# Reshaping an antibody interface on an MmcQ/YjbR family protein

A phenylalanine at the end of a helix, followed by two aspartates in a loop, marks the site studied here on an MmcQ/YjbR family DNA-binding protein from Bacteroidota. The binder is an antibody Fv. All complexes are modelled, and all binding outcomes are predicted from them rather than measured.

Target sequence: MITTETFRKLALSFPGTMEAPHFDRAAFKVINKRIFATMHEASSMVNIKLSPADQPVYCSFDDAAVYPVPNKWGQQGWTTFELKKIPEALALDALNTAYNDVFKKK

Starting design: VH: QVQLVQSGAEVKKPGASVKVSCKASGYFYDLDYMHWVRQAPGQGLEWMGRIILEEDLTKYAPRLQDRVTMTRDTSTSTVYMELSSLRSEDTAVYYCARNSFRPGAKWYWGQGTTVTVSS VL: DVVMTQSPLSLPVTLGQPASISCKSSQSLVSTNGSNRLNWFQQRPGQSPRRLIYERFNRDSGVPDRFSGSGSGTDFTLKISRVEAEDVGVYYCMQKTESQYTFGQGTRLEIK

Computed backbone of the complex, before any changes:
Amino acid sequence: MITTETFRKLALSFPGTMEAPHFDRAAFKVINKRIFATMHEASSMVNIKLSPADQPVYCSFDDAAVYPVPNKWGQQGWTTFELKKIPEALALDALNTAYNDVFKKK
Amino acid sequence: QVQLVQSGAEVKKPGASVKVSCKASGYFYDLDYMHWVRQAPGQGLEWMGRIILEEDLTKYAPRLQDRVTMTRDTSTSTVYMELSSLRSEDTAVYYCARNSFRPGAKWYWGQGTTVTVSS
Amino acid sequence: DVVMTQSPLSLPVTLGQPASISCKSSQSLVSTNGSNRLNWFQQRPGQSPRRLIYERFNRDSGVPDRFSGSGSGTDFTLKISRVEAEDVGVYYCMQKTESQYTFGQGTRLEIK
């Protein structure tokens, strides 16, 4: 189980990251790069941008706790993590992967 | 190489409880699972539940959830499975098994512990 | 709850001949990301189980290539192209959904 405050600290722990508002959520991005995670604080739910190849690996932790965002966002790798149902180590592992993916060439 | 060593055979009366231990060689990984799987004489495998070794995050089979408890002791690298309100139908070999959430990660199995429930 | 049904329950086979084991689930095993979380396990006489196949098709390290898995959705098959004496034992399919696991009832393979 991980709190929203702990998740925020983990997301901002990577070099060059910042928090910005994003509709009804907090967004986490690398400065001058794309958003790699969002958090809906009221529900303790976060979305993390993974590759389509990595997404099923994290979902295999627990399909009820980690699952694709609906529609094309999920198909692109956006993945919901329910903070109350996952260990901190999983969140950190996923954030690290998503952070590093920001720097990959296309 | 991971090895899992389980506690010895037990004989119990109906209504009692049993607590089986499973000690891992090597260290705990944050995201590893320890499962318990039992097998009644001449019968198939039944998954009982699992615990995440880093935290007390458990998931139990629905038909056992009221009677099974899984705990861990990180200082001794040991996981425990306790089954209460024993019935003769609980007579089985009880296995611990370790893997991670990653689908291709290897499964490691204990040698099994025979629990006999008889009056 | 997901029920896994195997057939046949007993499978006598002549050495060197193929064997085929069926496993059917009561619900589709296709997850929201399209993967089928079906595994195959072997239990040799007097031994703890071991996994042979994960996610329908993928052989575990050290599993001979005469073992193969196929199927999707609700219907899955384990094939042994040429049965060897060491293949005697009981074979189980197992599904994983929502971090819960269910084994089939097992198929006992014997040499005629």
């Amino acid at each position: 189980m991980i709190t929203t405050e702990t998740f925020r600290k983990l997301a901002l722990s990577f070099p060059g990251t910042m928090e910005a508002p994003h509709f009804d959520r907090a967004a986490f991005k690398v400065i001058n790069k794309r958003i790699f995670a969002t958090m809906h604080e009221a529900s303790s739910m976060v979305n993390i941008k993974l590759s389509p190849a990595d997404q099923p690996v994290y979902c295999s932790f627990d399909d009820a706790a980690v699952y694709p965002v609906p529609n094309k966002w999920g198909q692109q790798g956006w993945t919901t993590f329910e903070l109350k149902k996952i260990p901190e180590a999983l969140a950190l592992d996923a954030l690290n992967t998503a952070y590093n993916d920001v720097f990959k060439k296309k | 190489q991971v090895q899992l060593v389980q506690s010895g055979a037990e004989v119990k009366k109906p209504g009692a409880s049993v607590k089986v231990s499973c000690k891992a060689s090597g260290y705990f990984y944050d995201l590893d699972y320890m499962h318990w799987v039992r097998q009644a004489p001449g019968q198939g495998l039944e998954w009982m539940g699992r615990i995440i070794l880093e935290e007390d995050l458990t998931k139990y089979a629905p038909r056992l959830q009221d009677r099974v408890t899984m705990t861990r002791d990180t200082s001794t690298s040991t996981v425990y499975m306790e089954l209460s309100s024993l019935r003769s139908e609980d007579t089985a070999v009880y296995y611990c098994a370790r893997n991670s959430f990653r689908p291709g990660a290897k499964w490691y199995w204990g040698q099994g512990t025979t629990v006999t429930v008889s009056s | 709850d997901v029920v896994m049904t195997q057939s046949p329950l007993s499978l006598p086979v002549t050495l060197g001949q193929p064997a085929s084991i069926s496993c059917k689930s009561s619900q589709s095993l296709v997850s929201t990301n399209g993967s089928n979380r079906l595994n195959w396990f072997q239990q040799r006489p007097g031994q703890s189980p071991r996994r042979l196949i994960y996610e329908r098709f993928n052989r575990d390290s050290g599993v001979p290539d005469r073992f193969s898995g196929s199927g999707s959705g609700t219907d899955f098959t384990l094939k042994i192209s040429r049965v060897e004496a060491e293949d005697v034992g009981v074979y189980y399919c197992m599904q994983k959904t929502e971090s819960q696991y269910t084994f089939g009832q097992g198929t006992r393979l014997e040499i005629k």

Numbering is sequential along each chain. Binder residues are labelled heavy or light, and unlabelled residues belong to the target. Each round modifies the best design so far, called the template.

## Round 1: heavy E55→T

The predicted effect of heavy E55→T on binding, judged against the template, is neutral. The glutamate in CDR-H2 hydrogen-bonds to the M1 backbone and rests against P87. Threonine keeps only the proline contact, suggesting that the bond contributes little. The swap is not retained.

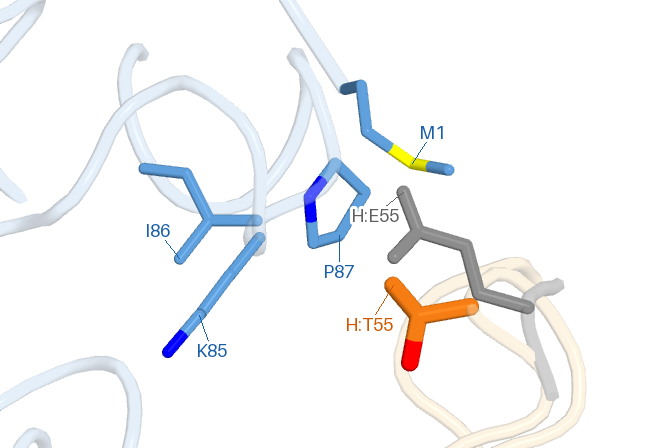
Heavy E55→T near M1 and P87, with the old binder laid onto the new pose, the old side chain gray, the new one orange and target residues blue. Here and below, any dashes link polar atoms that lie close in one sampled model; the text follows the consensus of the predictions, so the two can differ.

## Round 2: heavy Y33→G/L57→P, light R37→L

The variant carries heavy Y33→G/L57→P and light R37→L; computed affinity decreases. In the template, these positions engage F61, P87 and the S60/D63 pair, respectively. The variant cannot be placed reliably, so no single swap can be blamed, and the template stands.

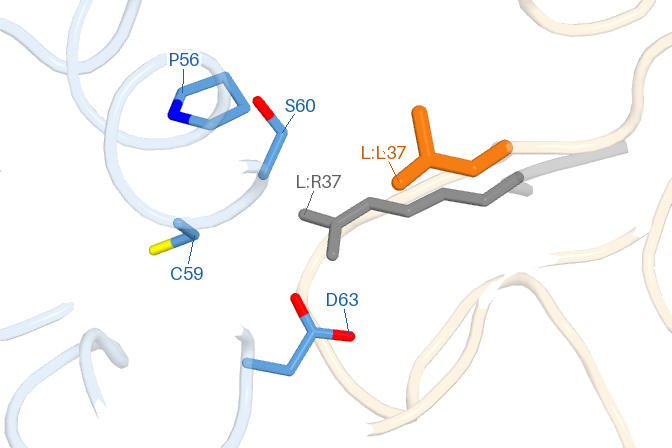
Light R37→L near S60 and D63, with the variant laid onto the earlier pose.

## Round 3: heavy R102→Q, light E98→D

The combination of heavy R102→Q and light E98→D compromises predicted affinity and is discarded. Heavy R102 in CDR-H3 lies against V57 and forms a salt bridge with D93, whereas light E98 only grazes D62, D63 and A64. Losing the bridge is a plausible cause, but the variant's pose is uncertain.

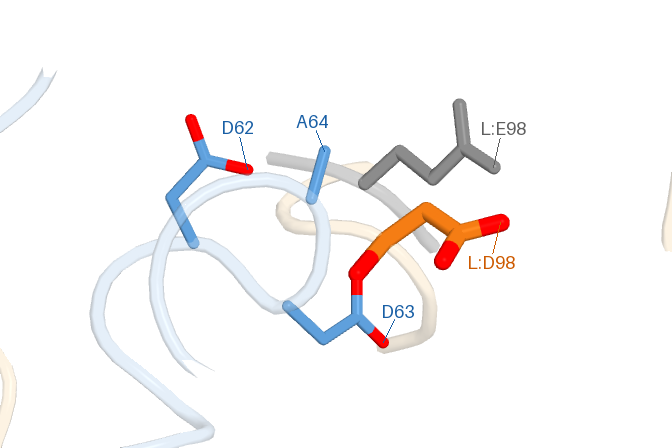
Light E98→D beside D62, D63 and A64.

## Round 4: heavy E55→T/L57→R

Benchmarked against the template, heavy E55→T/L57→R ranks far higher for predicted binding. Heavy position 57 trades leucine's contact with P87 for a salt bridge to D62, although the arginine also lies against the like-charged K85. Heavy T55 again keeps P87 and gives up the M1 bond.

The pose shifts, bringing heavy L31 onto F61, heavy I52 onto D62 and heavy Y33 into a hydrogen bond with the S60 backbone, while CDR-H3 loses contacts with S60 and V57. Since the threonine alone is neutral, the arginine probably drives the gain by complementing the acidic loop. Both swaps enter the template.

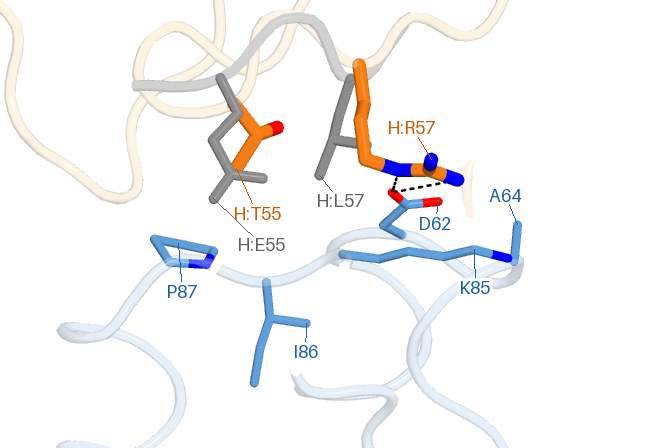
Heavy E55→T/L57→R near D62, K85 and P87, with the old binder laid onto the new pose.

## Round 5: heavy Y33→K

With the template as the baseline, heavy Y33→K raises predicted affinity and is kept. Like tyrosine, this CDR-H1 lysine lies against F61 and hydrogen-bonds to the backbone of S60 and F61. Its charged tip may better suit the carbonyls exposed at the helix end. Nearby, heavy R50 gains a salt bridge with D62, heavy L31 reaches P87 and heavy T55 meets I86.

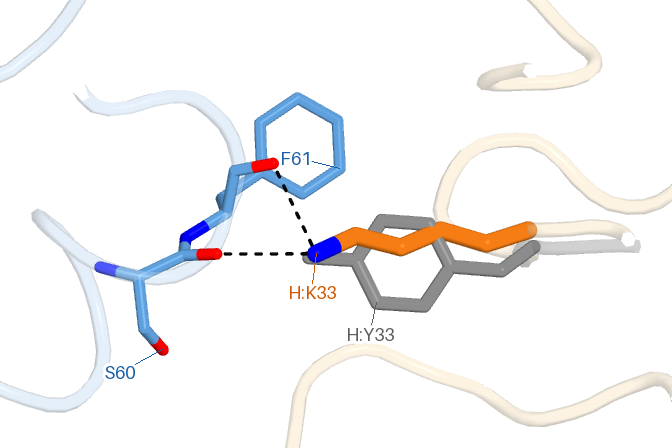
Heavy Y33→K beside S60 and F61.

## Round 6: heavy L31→Y/K33→L

Heavy L31→Y/K33→L greatly weakens modelled binding and is rejected. Heavy L31 nestles among F61, P87, A89 and L90, but the larger tyrosine finds no stable contact. Leucine at heavy 33 still touches F61, yet its side chain cannot donate hydrogen bonds to the backbone. Either loss could contribute.

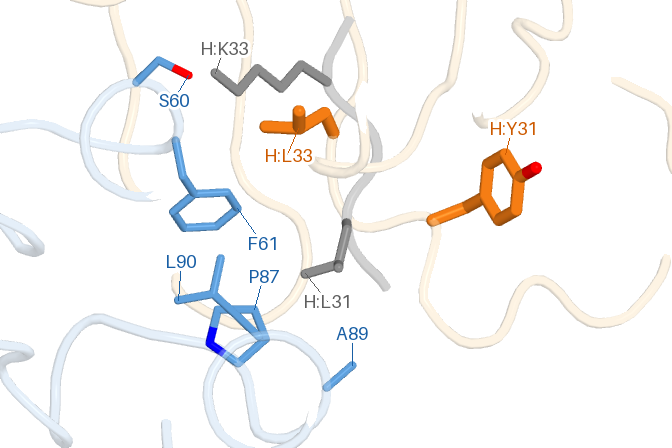
Heavy L31→Y/K33→L near S60, F61, P87, A89 and L90.

## Round 7: heavy F101→Y

The effect of heavy F101→Y on computed binding is a reduction, so phenylalanine stays. Both rings sit among V57, Y58, F61 and L90, and tyrosine adds a hydrogen bond to D93. That bond may not repay the cost of stripping water from a hydroxyl in largely nonpolar surroundings.

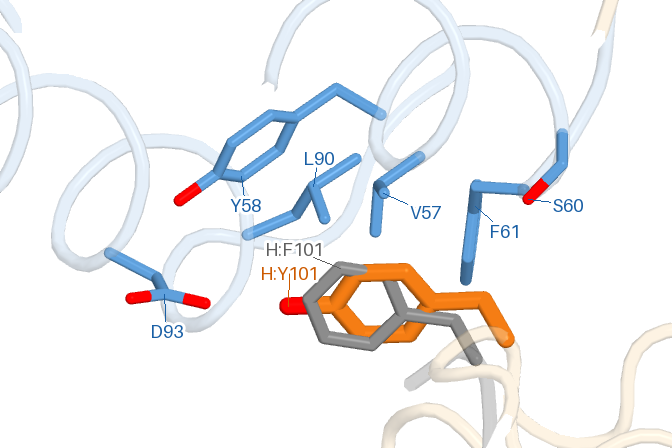
Heavy F101→Y among V57, Y58, F61, L90 and D93.

## Round 8: light Q100→P

This variant carries light Q100→P; predicted affinity roughly matches the template's. Neither residue at this CDR-L3 position holds a contact with the target. A salt bridge appears between heavy K59 and D63 without evident benefit, and the swap is left out.

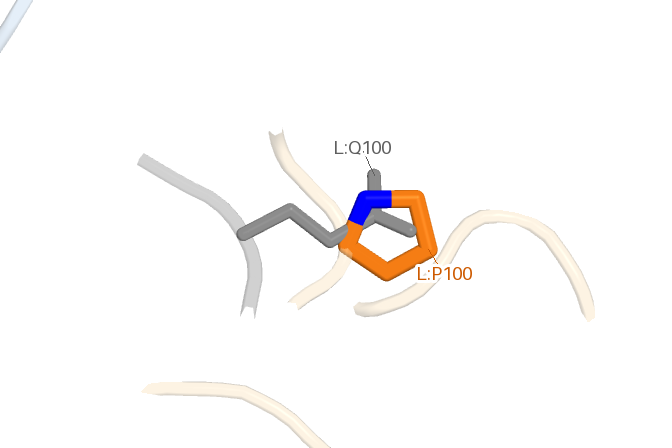
Light Q100→P, with no target residue close enough to draw.

## Round 9: heavy Y29→S/G104→Y, light E98→Y

Together, heavy Y29→S/G104→Y and light E98→Y boost predicted affinity, and all are carried forward. None of the new side chains touches the target steadily, and heavy D30 loses contact with A89. Replacing light E98 removes a negative charge near D63, which may relieve repulsion. The contacts offer no other explanation, and no swap can be credited individually.

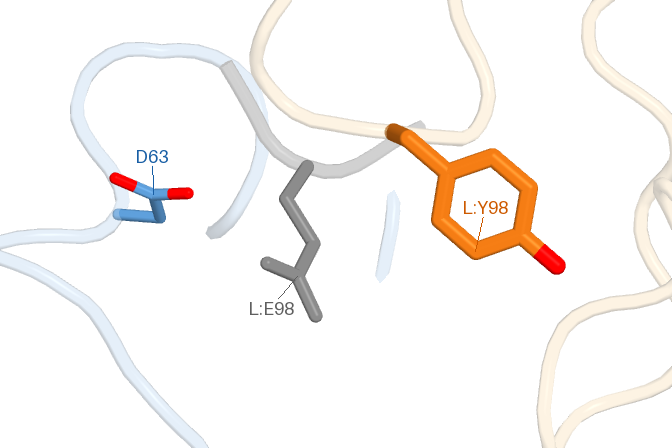
Light E98→Y near D63.

## Round 10: heavy I52→R/R57→E

Compared with the template, heavy I52→R/R57→E ranks far lower for predicted binding and is dropped. Glutamate at heavy 57 forfeits the D62 salt bridge and may be repelled by that aspartate. Arginine at heavy 52 keeps F61 and bonds to its backbone, but loses isoleucine's contact with D62. The pose also shifts, and heavy K33 loses its backbone bonds.

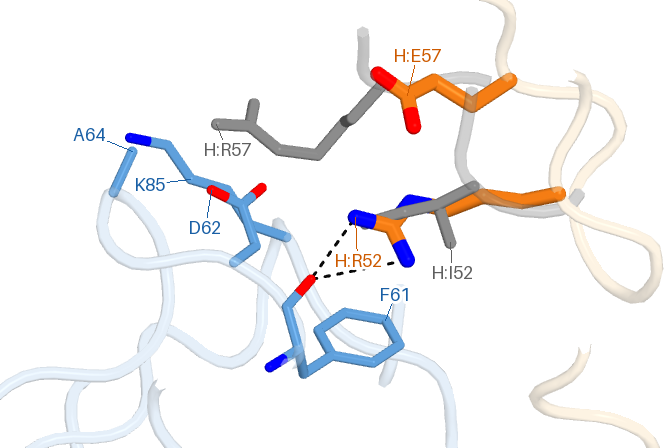
Heavy I52→R/R57→E near F61, D62 and K85.

## Round 11: heavy L31→F/F101→T, light S99→Y

Relative to the template, heavy L31→F/F101→T with light S99→Y sharply lowers expected affinity. The small threonine at heavy 101 bonds to the S60 backbone but no longer reaches Y58 or L90, and heavy F31 misses P87. Light Y99 makes fuller contact with D63 than serine does. Poorer hydrophobic packing is a likely cause, and none of the swaps is kept.

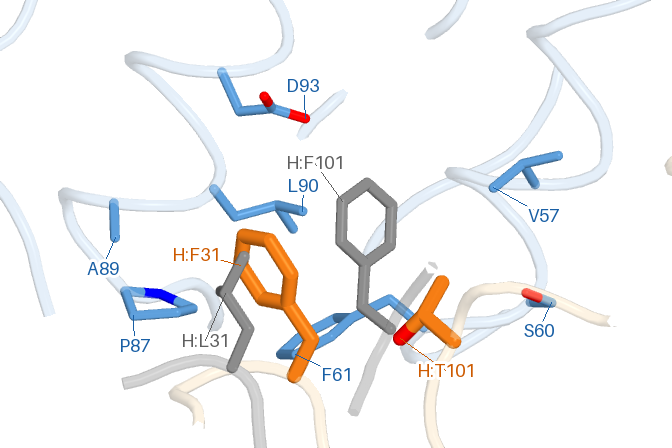
Heavy L31→F/F101→T near V57, S60, F61, P87 and L90.

## Round 12: heavy L31→F/I52→L, light R37→K

Heavy L31→F/I52→L with light R37→K weakens predicted binding, leaving the template in place. Heavy F31 keeps A89 and L90 and reaches D93, but loses F61 and P87. Heavy L52 preserves isoleucine's contacts, and light K37 gives up only a faint touch on P56 and V57. Heavy 31 is therefore the leading suspect, though it is not tested alone.

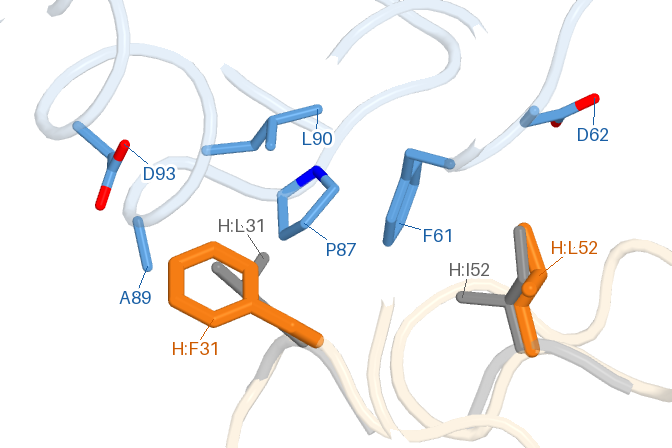
Heavy L31→F/I52→L near F61, D62, P87 and D93.

## Round 13: heavy L31→W/T55→F/R57→N

The predicted effect of heavy L31→W/T55→F/R57→N is a large reduction in binding, and the set is rejected. Bulky rings replace the compact side chains beside P87, and asparagine lacks the charge that pairs with D62. Without a reliable pose, crowding and lost attraction remain conjectures.

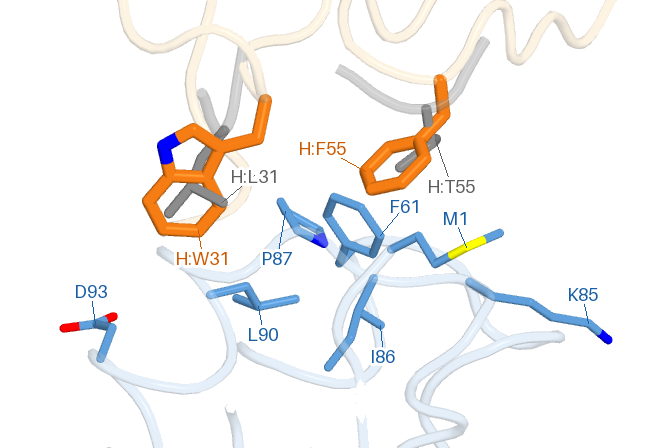
Heavy L31→W/T55→F near F61, I86, P87 and L90.

## Round 14: heavy T55→L/R57→S, light S99→F

Here the binder carries heavy T55→L/R57→S and light S99→F; computed affinity falls steeply, so the template stands. Heavy L55 keeps I86 and P87 and adds F61, whereas heavy S57 and light F99 make no lasting contact. Heavy K59 now pairs with D62, but apparently cannot make up for the missing arginine.

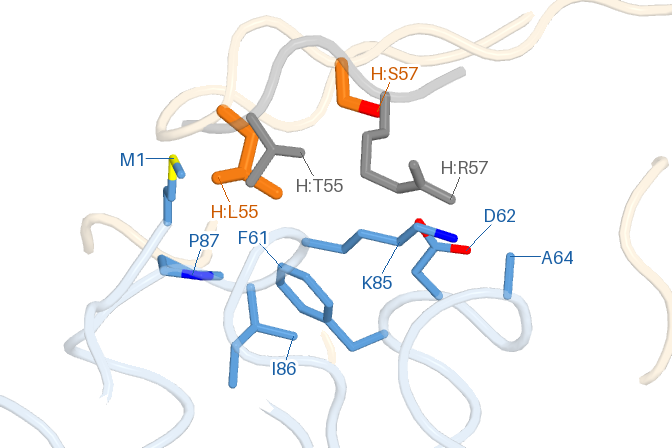
Heavy T55→L/R57→S near F61, D62, I86 and P87.

## Round 15: light S31→L/T32→N

The light S31→L/T32→N swaps leave predicted affinity about level and are not adopted. Neither original CDR-L1 residue engages the target, and afterwards only light N32 brushes Q55 and P56. These positions seem too peripheral to matter much.

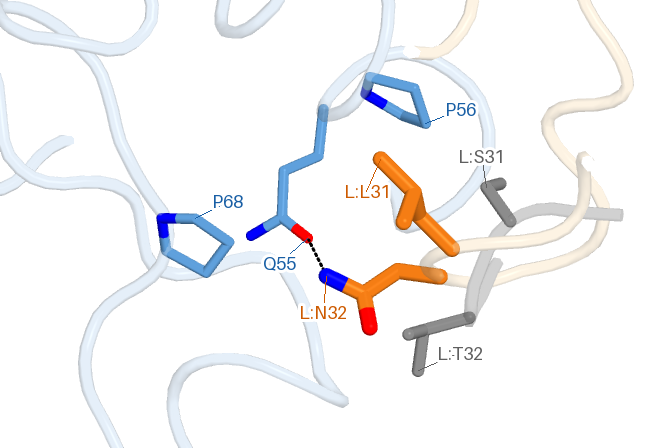
Light S31→L/T32→N near Q55, P56 and P68.

## Round 16: heavy R102→Q, light R37→Y

Benchmarked against the template, heavy R102→Q with light R37→Y ranks far lower for modelled binding and is discarded. Heavy R102 hydrogen-bonds to Y58 and pairs with D93, while the shorter, neutral glutamine merely skims V57 and D93. Light Y37 settles against P56, which the original arginine hardly reaches. The lost contacts point to the heavy swap.

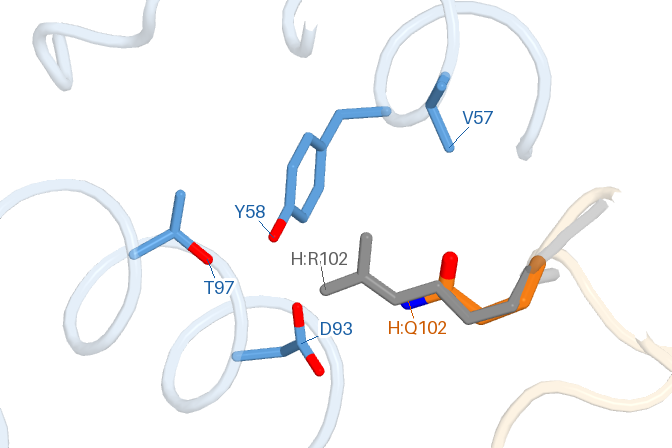
Heavy R102→Q near V57, Y58, D93 and T97.

## Round 17: heavy K33→N/I52→H

Taking the template as the baseline, heavy K33→N/I52→H greatly lowers predicted affinity and is not kept. Asparagine seems too short to reproduce lysine's hold on S60 and F61. Histidine retains isoleucine's contacts and bonds to the F61 backbone, but heavy L31 loses F61 and P87, and heavy T55 also leaves P87.

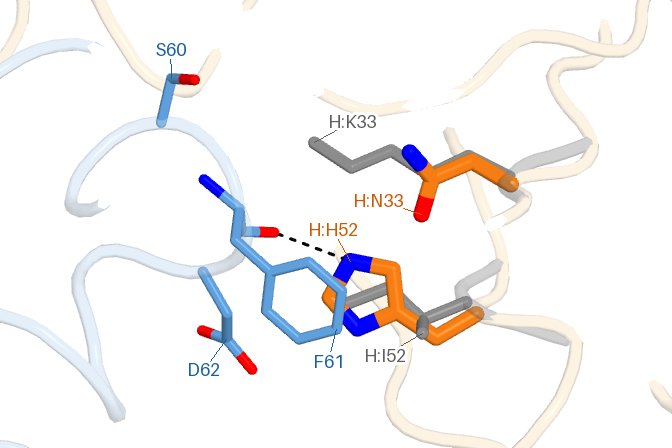
Heavy K33→N/I52→H beside S60, F61 and D62.

## Round 18: light R37→Y

Light R37→Y leaves predicted binding essentially unchanged, and the template keeps arginine. Tyrosine again turns a glancing contact with P56 into a closer one. Its neutrality here implies that heavy R102→Q accounts for most of the loss in round 16.

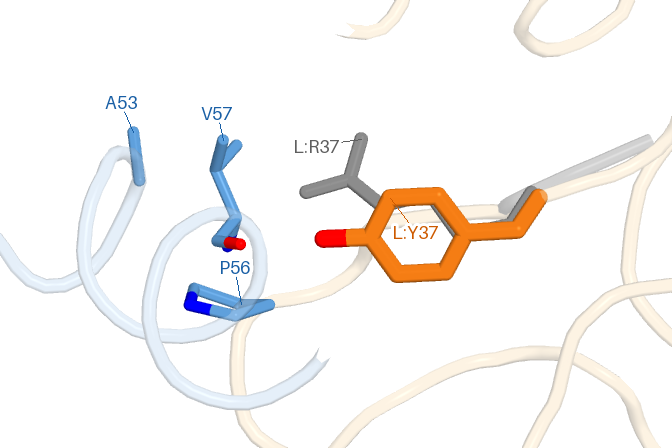
Light R37→Y near A53, P56 and V57.

## The resulting design

The best design comes from round 9 and carries heavy Y29→S/Y33→K/E55→T/L57→R/G104→Y and light E98→Y. It is predicted to bind far better than the starting Fv, and its interface is modelled with confidence.

Final design: VH: QVQLVQSGAEVKKPGASVKVSCKASGYFSDLDKMHWVRQAPGQGLEWMGRIILETDRTKYAPRLQDRVTMTRDTSTSTVYMELSSLRSEDTAVYYCARNSFRPYAKWYWGQGTTVTVSS VL: DVVMTQSPLSLPVTLGQPASISCKSSQSLVSTNGSNRLNWFQQRPGQSPRRLIYERFNRDSGVPDRFSGSGSGTDFTLKISRVEAEDVGVYYCMQKTYSQYTFGQGTRLEIK

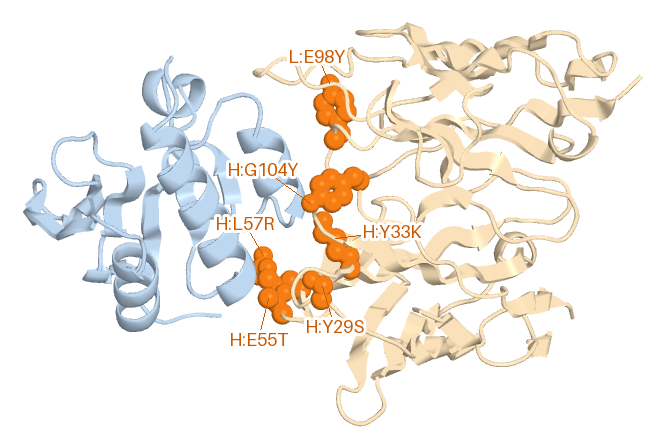
The final complex, with the target pale blue, the binder pale orange and side chains that differ from the start as orange spheres.

## What this target wants from a binder

The predictions favor a closely fitted hydrophobic centre supplied by the heavy chain. Phenylalanine at heavy 101 covers V57, Y58, F61 and L90, and leucine at heavy 31 spans F61, P87, A89 and L90. Heavy I52 adds to the enclosure of F61, while the compact heavy T55 meets I86 and P87.

Around this centre, they favor long, positively charged side chains: lysine at heavy 33 for the backbone of S60 and F61, arginine at heavy 57 for D62 alongside heavy R50, and arginine at heavy 102 for D93 and Y58. The light chain appears more tolerant, although an acid near D63 may be unhelpful.

The predictions disfavor adding a hydroxyl to heavy F101 or neutralizing heavy R102. On the less direct evidence of combined swaps, they also disfavor aromatic rings at heavy 31, a small residue at heavy 101, and shorter side chains without positive charge at heavy 33 or 57. An added hydrogen bond or salt bridge does not by itself promise better predicted binding at this site.